Designing a minibinder against Thioesterase-3

The target is Thioesterase-3 from Chitinibacteraceae, and the sequence used here may cover just one domain of it. The site combines an exposed beta strand with a neighbouring patch of loop and helix.

Target sequence: MPFRTEIKVRGYHLDLYGHVNNARYLEFLEEARWGMMESHGDLEWFMQRQYALVVSRIDIRYKRPATMGDLLVVETRSGAMGERHVIVEQRIVRADNGKVVAEADVTVAVIHADVQGALPMQGDIAERFQLLAGE

Starting binder, 91 residues: GKKEELKALAREFQEFLAEFQAAAENLFARNSSASGNGTYVKIEFEFDEDDEDSILWALSMMSEILGSNGLQFGEEEYDYFIYEFRKILKQ

The binder's first strand pairs, backbone to backbone, with target residues Ser56 to Tyr62, while its second helix lies against target Tyr17, His19, Asn21, Asn22 and Tyr62. All structures and binding outcomes here come from computation, not measurement.

Each round applies substitutions to the best design so far and is judged against it. Target residues are always labelled as such, and all others are the binder's.

1. Y40E, S60I, M61W and E64S change Tyr40, which rests on target Arg57, and three helix residues that meet target Tyr17, Asn21, Asn22 and Tyr62. The set is predicted to be very harmful, so the starting design stays. No reliable bound arrangement emerges, which leaves the cause open.

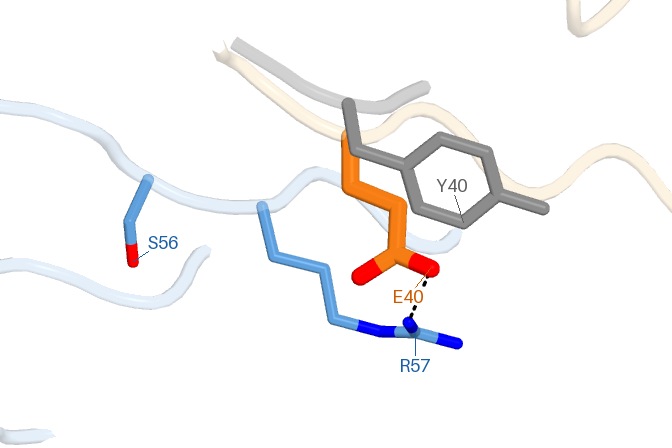
Y40E beside target Ser56 and Arg57, with the old side chain gray, the new one orange and target residues blue. Throughout, dashed lines are the polar contacts of just the one model drawn; the text counts only contacts that most of the models share.

2. V41L, K42L, F45Y and I65K replace side chains touching target Ile58, Asp59, Tyr62 and Asn22, respectively. This variant comes out far behind in the prediction and is dropped. It cannot be placed on the target with confidence, and no single substitution can be blamed.

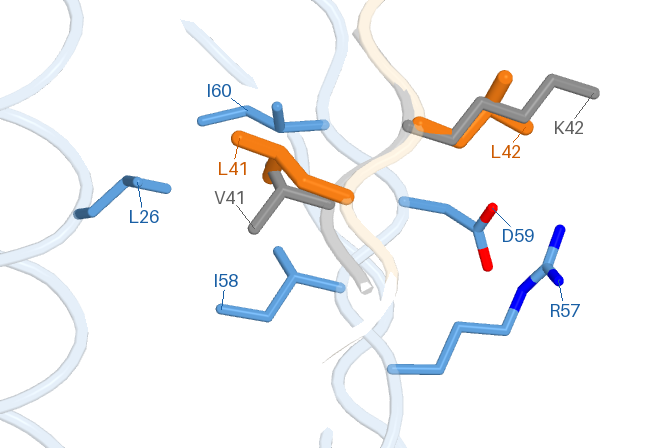
K42L and V41L with target Leu26 and Arg57 to Ile60.

3. E44Q, M61P, E64G and I65M alter Glu44, next to target Arg61, and the helix face covering target Asn21, Asn22 and Tyr62. They are expected to hurt badly. There is no trustworthy complex to inspect, but proline and glycine one turn apart could well destabilize the helix.

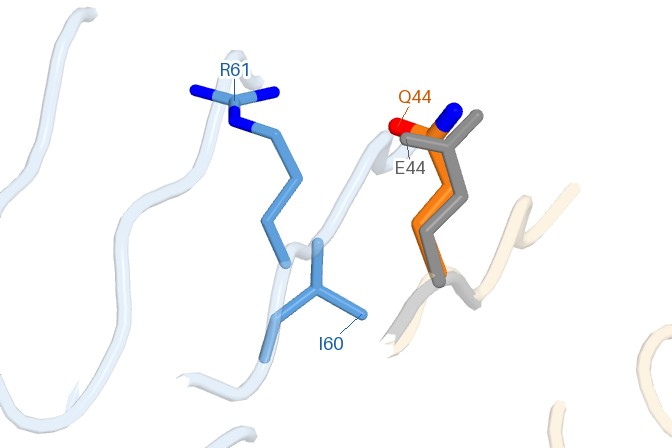
E44Q near target Ile60 and Arg61.

4. Y40F removes a hydroxyl from the ring lying on target Arg57, and L56I reshapes a residue with no steady target contact. The pair is predicted to boost binding and becomes the best design so far. Phe40 keeps the same contacts, including backbone hydrogen bonds to target Ser56 and Ile58, and Ile56 adds none, so the contacts do not explain the gain.

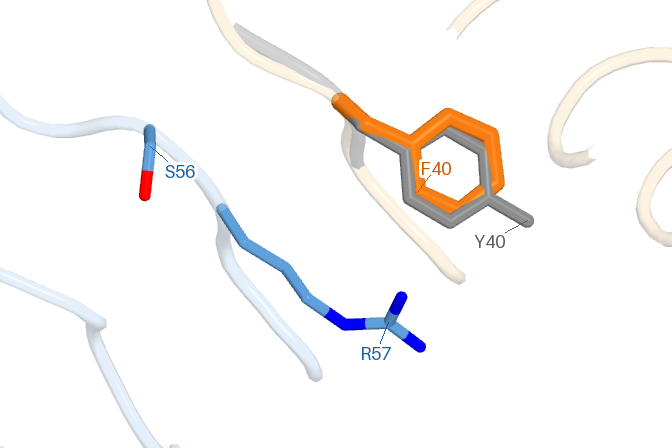
Y40F next to target Ser56 and Arg57.

5. S33G, I43V, F45V and E64Q come next. Ser33 is off the interface, Ile43 touches target Ile60 and Tyr62, Phe45 touches that same tyrosine, and Glu64 sits near the like charge of target Asp15. The variant comes out ahead in the prediction, and all four are carried forward. Gln64 hydrogen bonds to target Asp15, Val43 keeps both partners, and Val45 only grazes the tyrosine. Relief of charge repulsion may contribute, though this round does not isolate it.

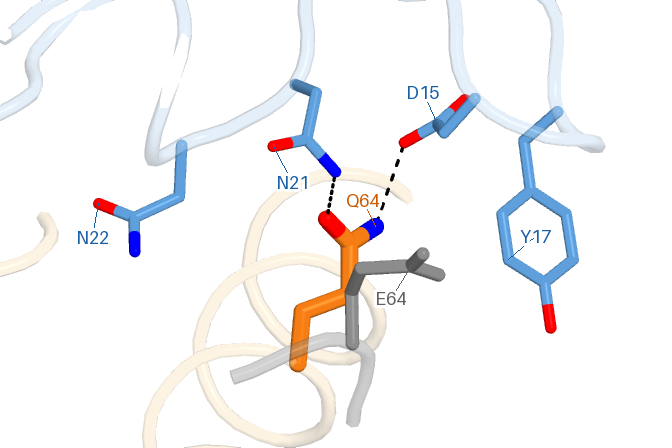
E64Q among target Asp15, Tyr17, Asn21 and Asn22.

6. E5Q and A23D change two residues of the first helix that make no lasting target contact. Predicted binding is about the same, and neither is kept. The replacements also stay clear of the target, which probably explains the indifference.

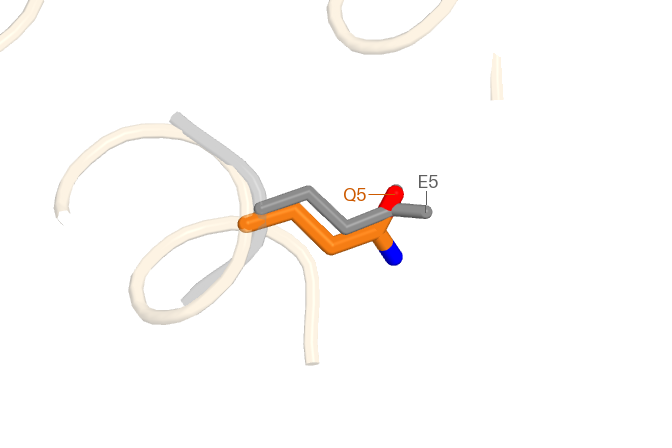
E5Q, with no target residue near enough to draw.

7. F40Y, V41M, E44Q and S60R affect the paired strand, where Val41 touches target Leu26 and Ile58 and Glu44 touches target Arg61, plus Ser60 against target Tyr17. They are predicted to be harmless but bring no gain, and are not adopted. Those contacts persist, and Tyr40 reaches target Arg57, suggesting some room for side chain variety here.

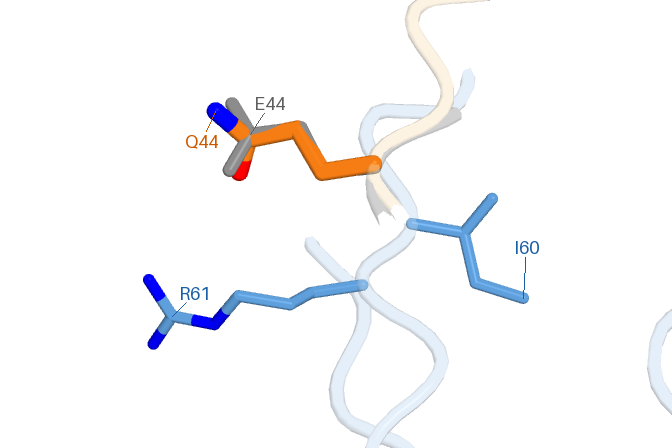
E44Q alongside target Ile60 and Arg61.

8. S60K and Q64E replace the serine on target Tyr17 and the glutamine bonded to target Asp15. The prediction comes out about level, so the best design so far stands. Lys60 still meets the tyrosine, while Glu64 trades the hydrogen bond for a like-charge encounter. Either the lysine offsets that charge, or Gln64 matters less than round 5 suggests.

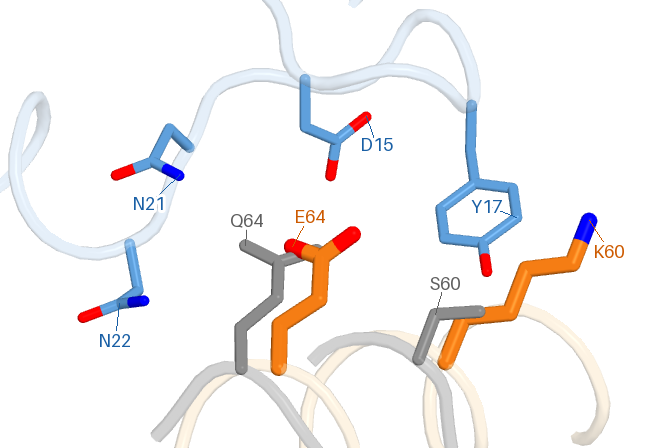
Q64E and S60K with target Asp15, Tyr17, Asn21 and Asn22.

9. V43D, E46V, W57T and Q64L change Val43 on target Ile60 and Tyr62, Glu46 in a salt bridge with target Arg61, Trp57 across target His19 and Tyr62 to Pro65, and Gln64 on target Asp15. They are predicted to diminish binding sharply. Thr57 reaches only target His19 and Pro65, Asp43 hydrogen bonds to target Tyr62 but leaves the isoleucine, and the salt bridge shifts to Glu44. Losing the broad tryptophan surface and putting a charge in a hydrophobic spot are both plausible costs.

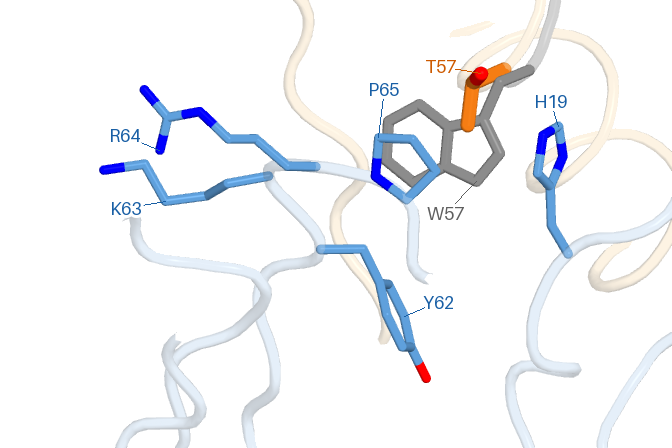
W57T against target His19 and Tyr62 to Pro65.

10. F40L, V41F, M61V and Q64N involve the strand-pairing Phe40, Val41 on target Leu26 and Ile58, Met61 on target Asn22, Tyr25 and Tyr62, and Gln64 on target Asp15. The result falls far behind in the prediction. Strand pairing survives, but Val61 no longer reaches target Tyr25, and Asn64 bonds to target Asn22 instead. Shorter helix side chains may fill the site poorly, or Phe41 may crowd it.

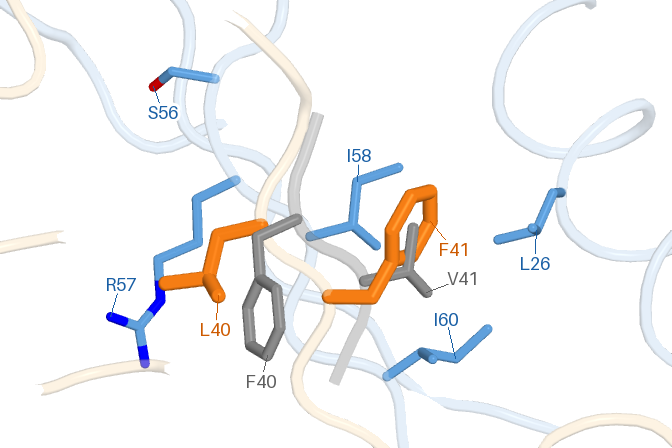
F40L and V41F with target Leu26, Ser56, Arg57, Ile58 and Ile60.

11. E4D, K42H, I65A and F73G combine two positions off the interface with Lys42, which lies on target Asp59 near the positive target Arg57, and Ile65, which touches target Asn22 and Tyr62. The set is predicted to be helpful and becomes the best design so far. His42 keeps its strand contacts without the charge clash, and Ala65 merely brushes target Asn22. Meanwhile Ile56 gains target Tyr17, and Ser60 hydrogen bonds to target Asp15. Reduced repulsion and a better seated helix are possible reasons.

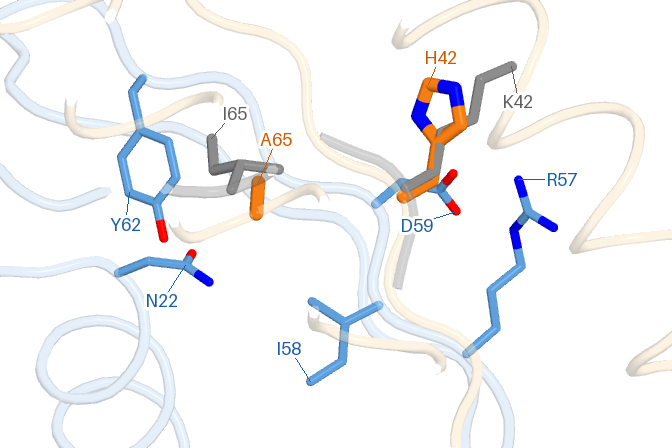
K42H and I65A with target Asn22, Arg57, Asp59 and Tyr62.

12. N37G and I82M alter a loop residue and one in the third helix, neither in steady contact with the target. They are expected to make little difference and are left out. Neither replacement engages the target, and the loss of Leu89's contact with target Tyr17 seems tolerable.

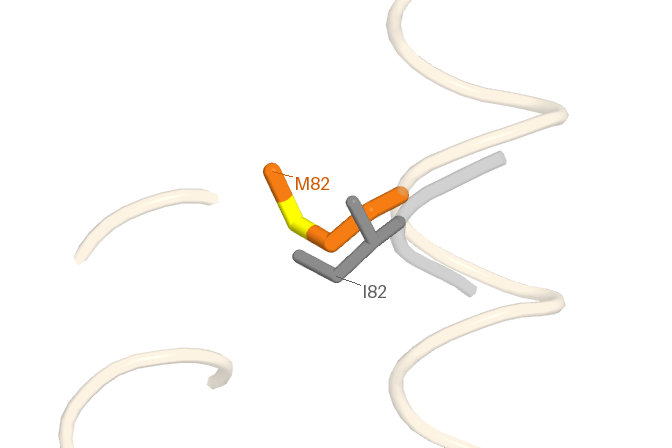
I82M, with no target residue within drawing range.

13. E25D, E44D, E46K and I56D change Glu25, salt-bridged to target Arg57, the two glutamates by target Arg61, and Ile56 on target Tyr17. A large loss of binding is predicted. Asp25 and Asp44 both form salt bridges, but Lys46 puts a positive charge against target Arg61 and Lys63. Asp56 and Ser60 also lose target Tyr17, so repulsion and a looser helix may both count.

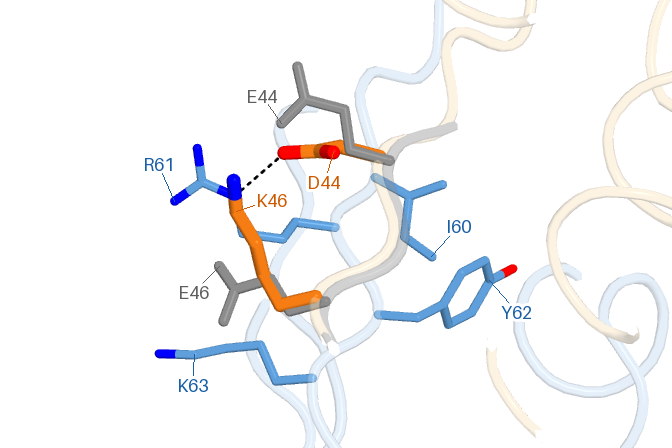
E44D and E46K along target Ile60 to Lys63.

14. E25P, G38E, E44Y and Q64H replace the partner of target Arg57, a glycine skimming target Val55 and Ser56, the glutamate on target Arg61, and the glutamine now bonded to target Asp15 and Asn22. They are expected to hurt. Pro25 loses the salt bridge and His64 both hydrogen bonds, while Tyr44 keeps the strand contacts. The missing polar interactions are a likely cause, perhaps along with proline in a helix.

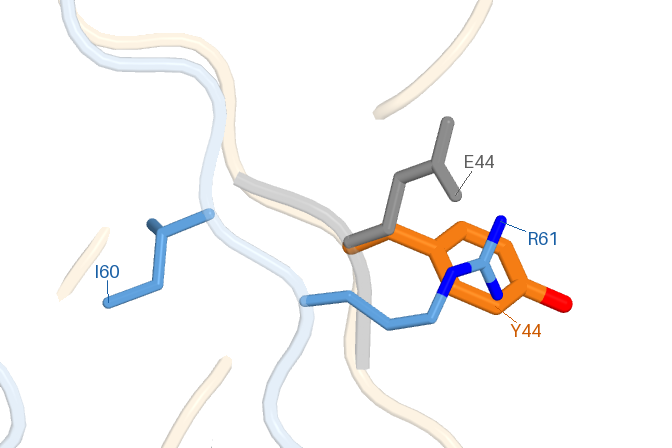
E44Y beside target Ile60 and Arg61.

15. V41P and Y83S change the strand valine on target Leu26 and a tyrosine with no steady target contact. The pair is predicted to be very harmful. Pro41 touches target Leu26 and Ile58, but Thr39 loses its packing against target Ser56 to Ile58. Proline may distort the strand, though removing Tyr83 could also weaken the binder's own fold.

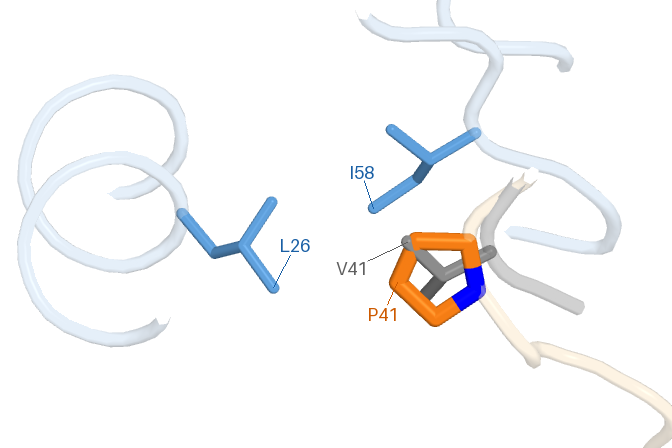
V41P near target Leu26 and Ile58.

16. G38P and E46I replace the loop glycine near target Val55 and Ser56 and the glutamate salt-bridged to target Arg61. This variant comes out behind in the prediction. Ile46 keeps the backbone bond to target Tyr62 and the contact with target Lys63, but cannot pair charges. That loss, a stiffer loop, or both may be responsible.

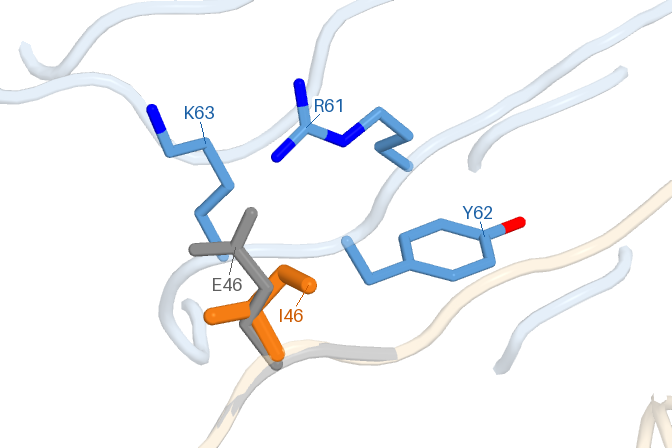
E46I with target Arg61, Tyr62 and Lys63.

17. E25P, E44K, E46R and F85Q change three glutamates facing target Arg57, Arg61 and Lys63, plus a phenylalanine on target Tyr17. Together they are predicted to diminish binding greatly. Backbone pairing holds, but both salt bridges vanish, and Gln85 and Ile56 lose the tyrosine. Two new positive charges beside a basic stretch of the target probably add to the damage.

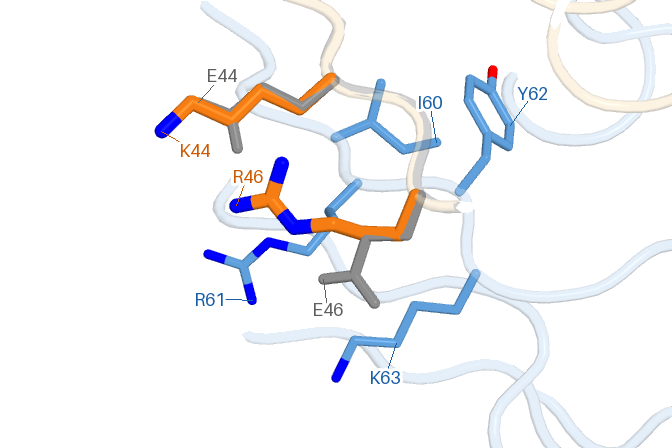
E46R and E44K facing target Ile60 to Lys63.

18. F28Y, V41I, H42Y and L89N alter a residue grazing target Ser56 and three resting on target Leu26, Asp59 and Tyr17, respectively. The combination is expected to hurt severely. No dependable complex is obtained, so contacts cannot show why.

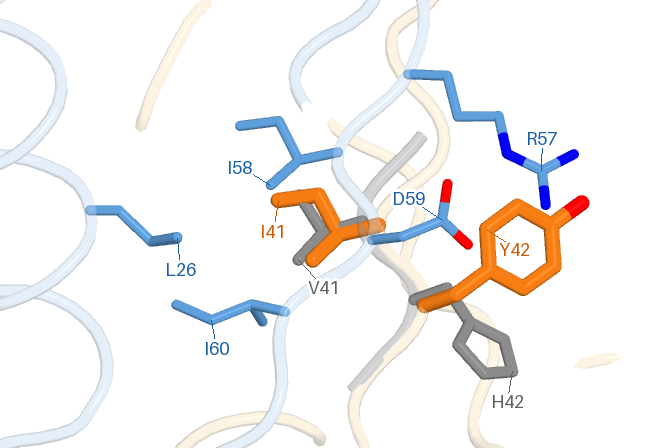
H42Y and V41I with target Leu26 and Arg57 to Ile60.

19. E25I, V43L, E44D and S68E replace the partner of target Arg57, the valine on target Ile60 and Tyr62, the glutamate on target Arg61, and a serine hydrogen bonded to target Asn22. The prediction puts this variant far behind. Ile25 makes no salt bridge, Leu43 loses target Ile60, Asp44 loses target Arg61, and Glu68 switches to target Asn21. The second helix sheds other contacts too, suggesting a generally poorer fit.

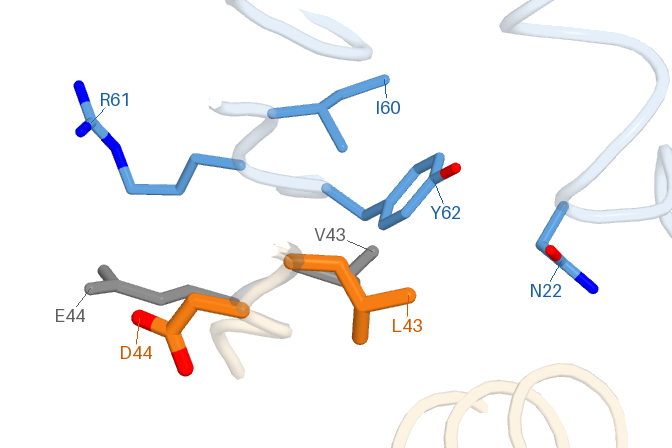
E44D and V43L with target Asn22, Ile60, Arg61 and Tyr62.

The best design overall is the one from round 11, which comes out far ahead of the start in the prediction. It carries E4D, S33G, Y40F, K42H, I43V, F45V, L56I, E64Q, I65A and F73G.

Final sequence: GKKDELKALAREFQEFLAEFQAAAENLFARNSGASGNGTFVHVEVEFDEDDEDSIIWALSMMSQALGSNGLQGGEEEYDYFIYEFRKILKQ

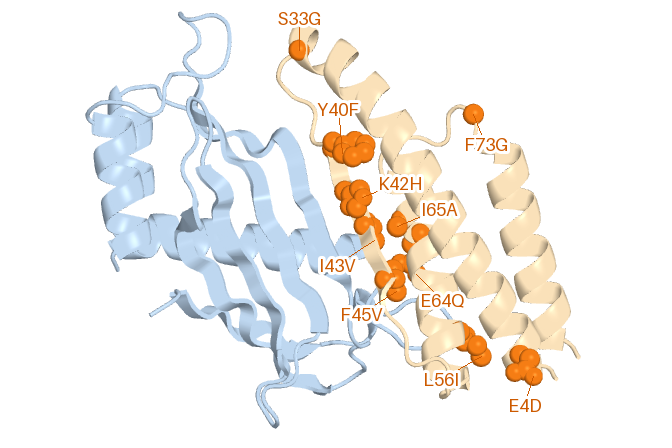
The final complex, with the target pale blue, the binder pale orange and side chains that differ from the start as orange spheres.

The predictions favor a binder that pairs a strand with target Ser56 to Tyr62, using the backbone of positions 40, 42, 44 and 46, with Thr39 hydrogen bonded to target Val55. Valines at 41, 43 and 45 supply compact hydrophobic contacts with target Leu26, Ile60 and Tyr62. Because target Arg57, Arg61 and Lys63 make this edge positive, the favored pattern has glutamates at 25 and 46, glutamate or glutamine at 44, a largely neutral histidine at 42 and an aromatic ring at 40.

On the helical side, the predictions favor a broad aromatic at 57, a long, flexible methionine at 61 and small residues at 65 and 68. Ile56, Phe85 and Leu89 give target Tyr17 hydrophobic company. Ser60 and Gln64 offer hydrogen bonds to target Asp15, although both positions accept some alternatives.

Designs fare poorly in the predictions when they put proline in the strand or helices, positive charge at 44 or 46, aspartate at hydrophobic positions 43 or 56, or a small residue in place of Trp57. Each of these arrives with other substitutions, so they are patterns to avoid whose individual costs remain uncertain.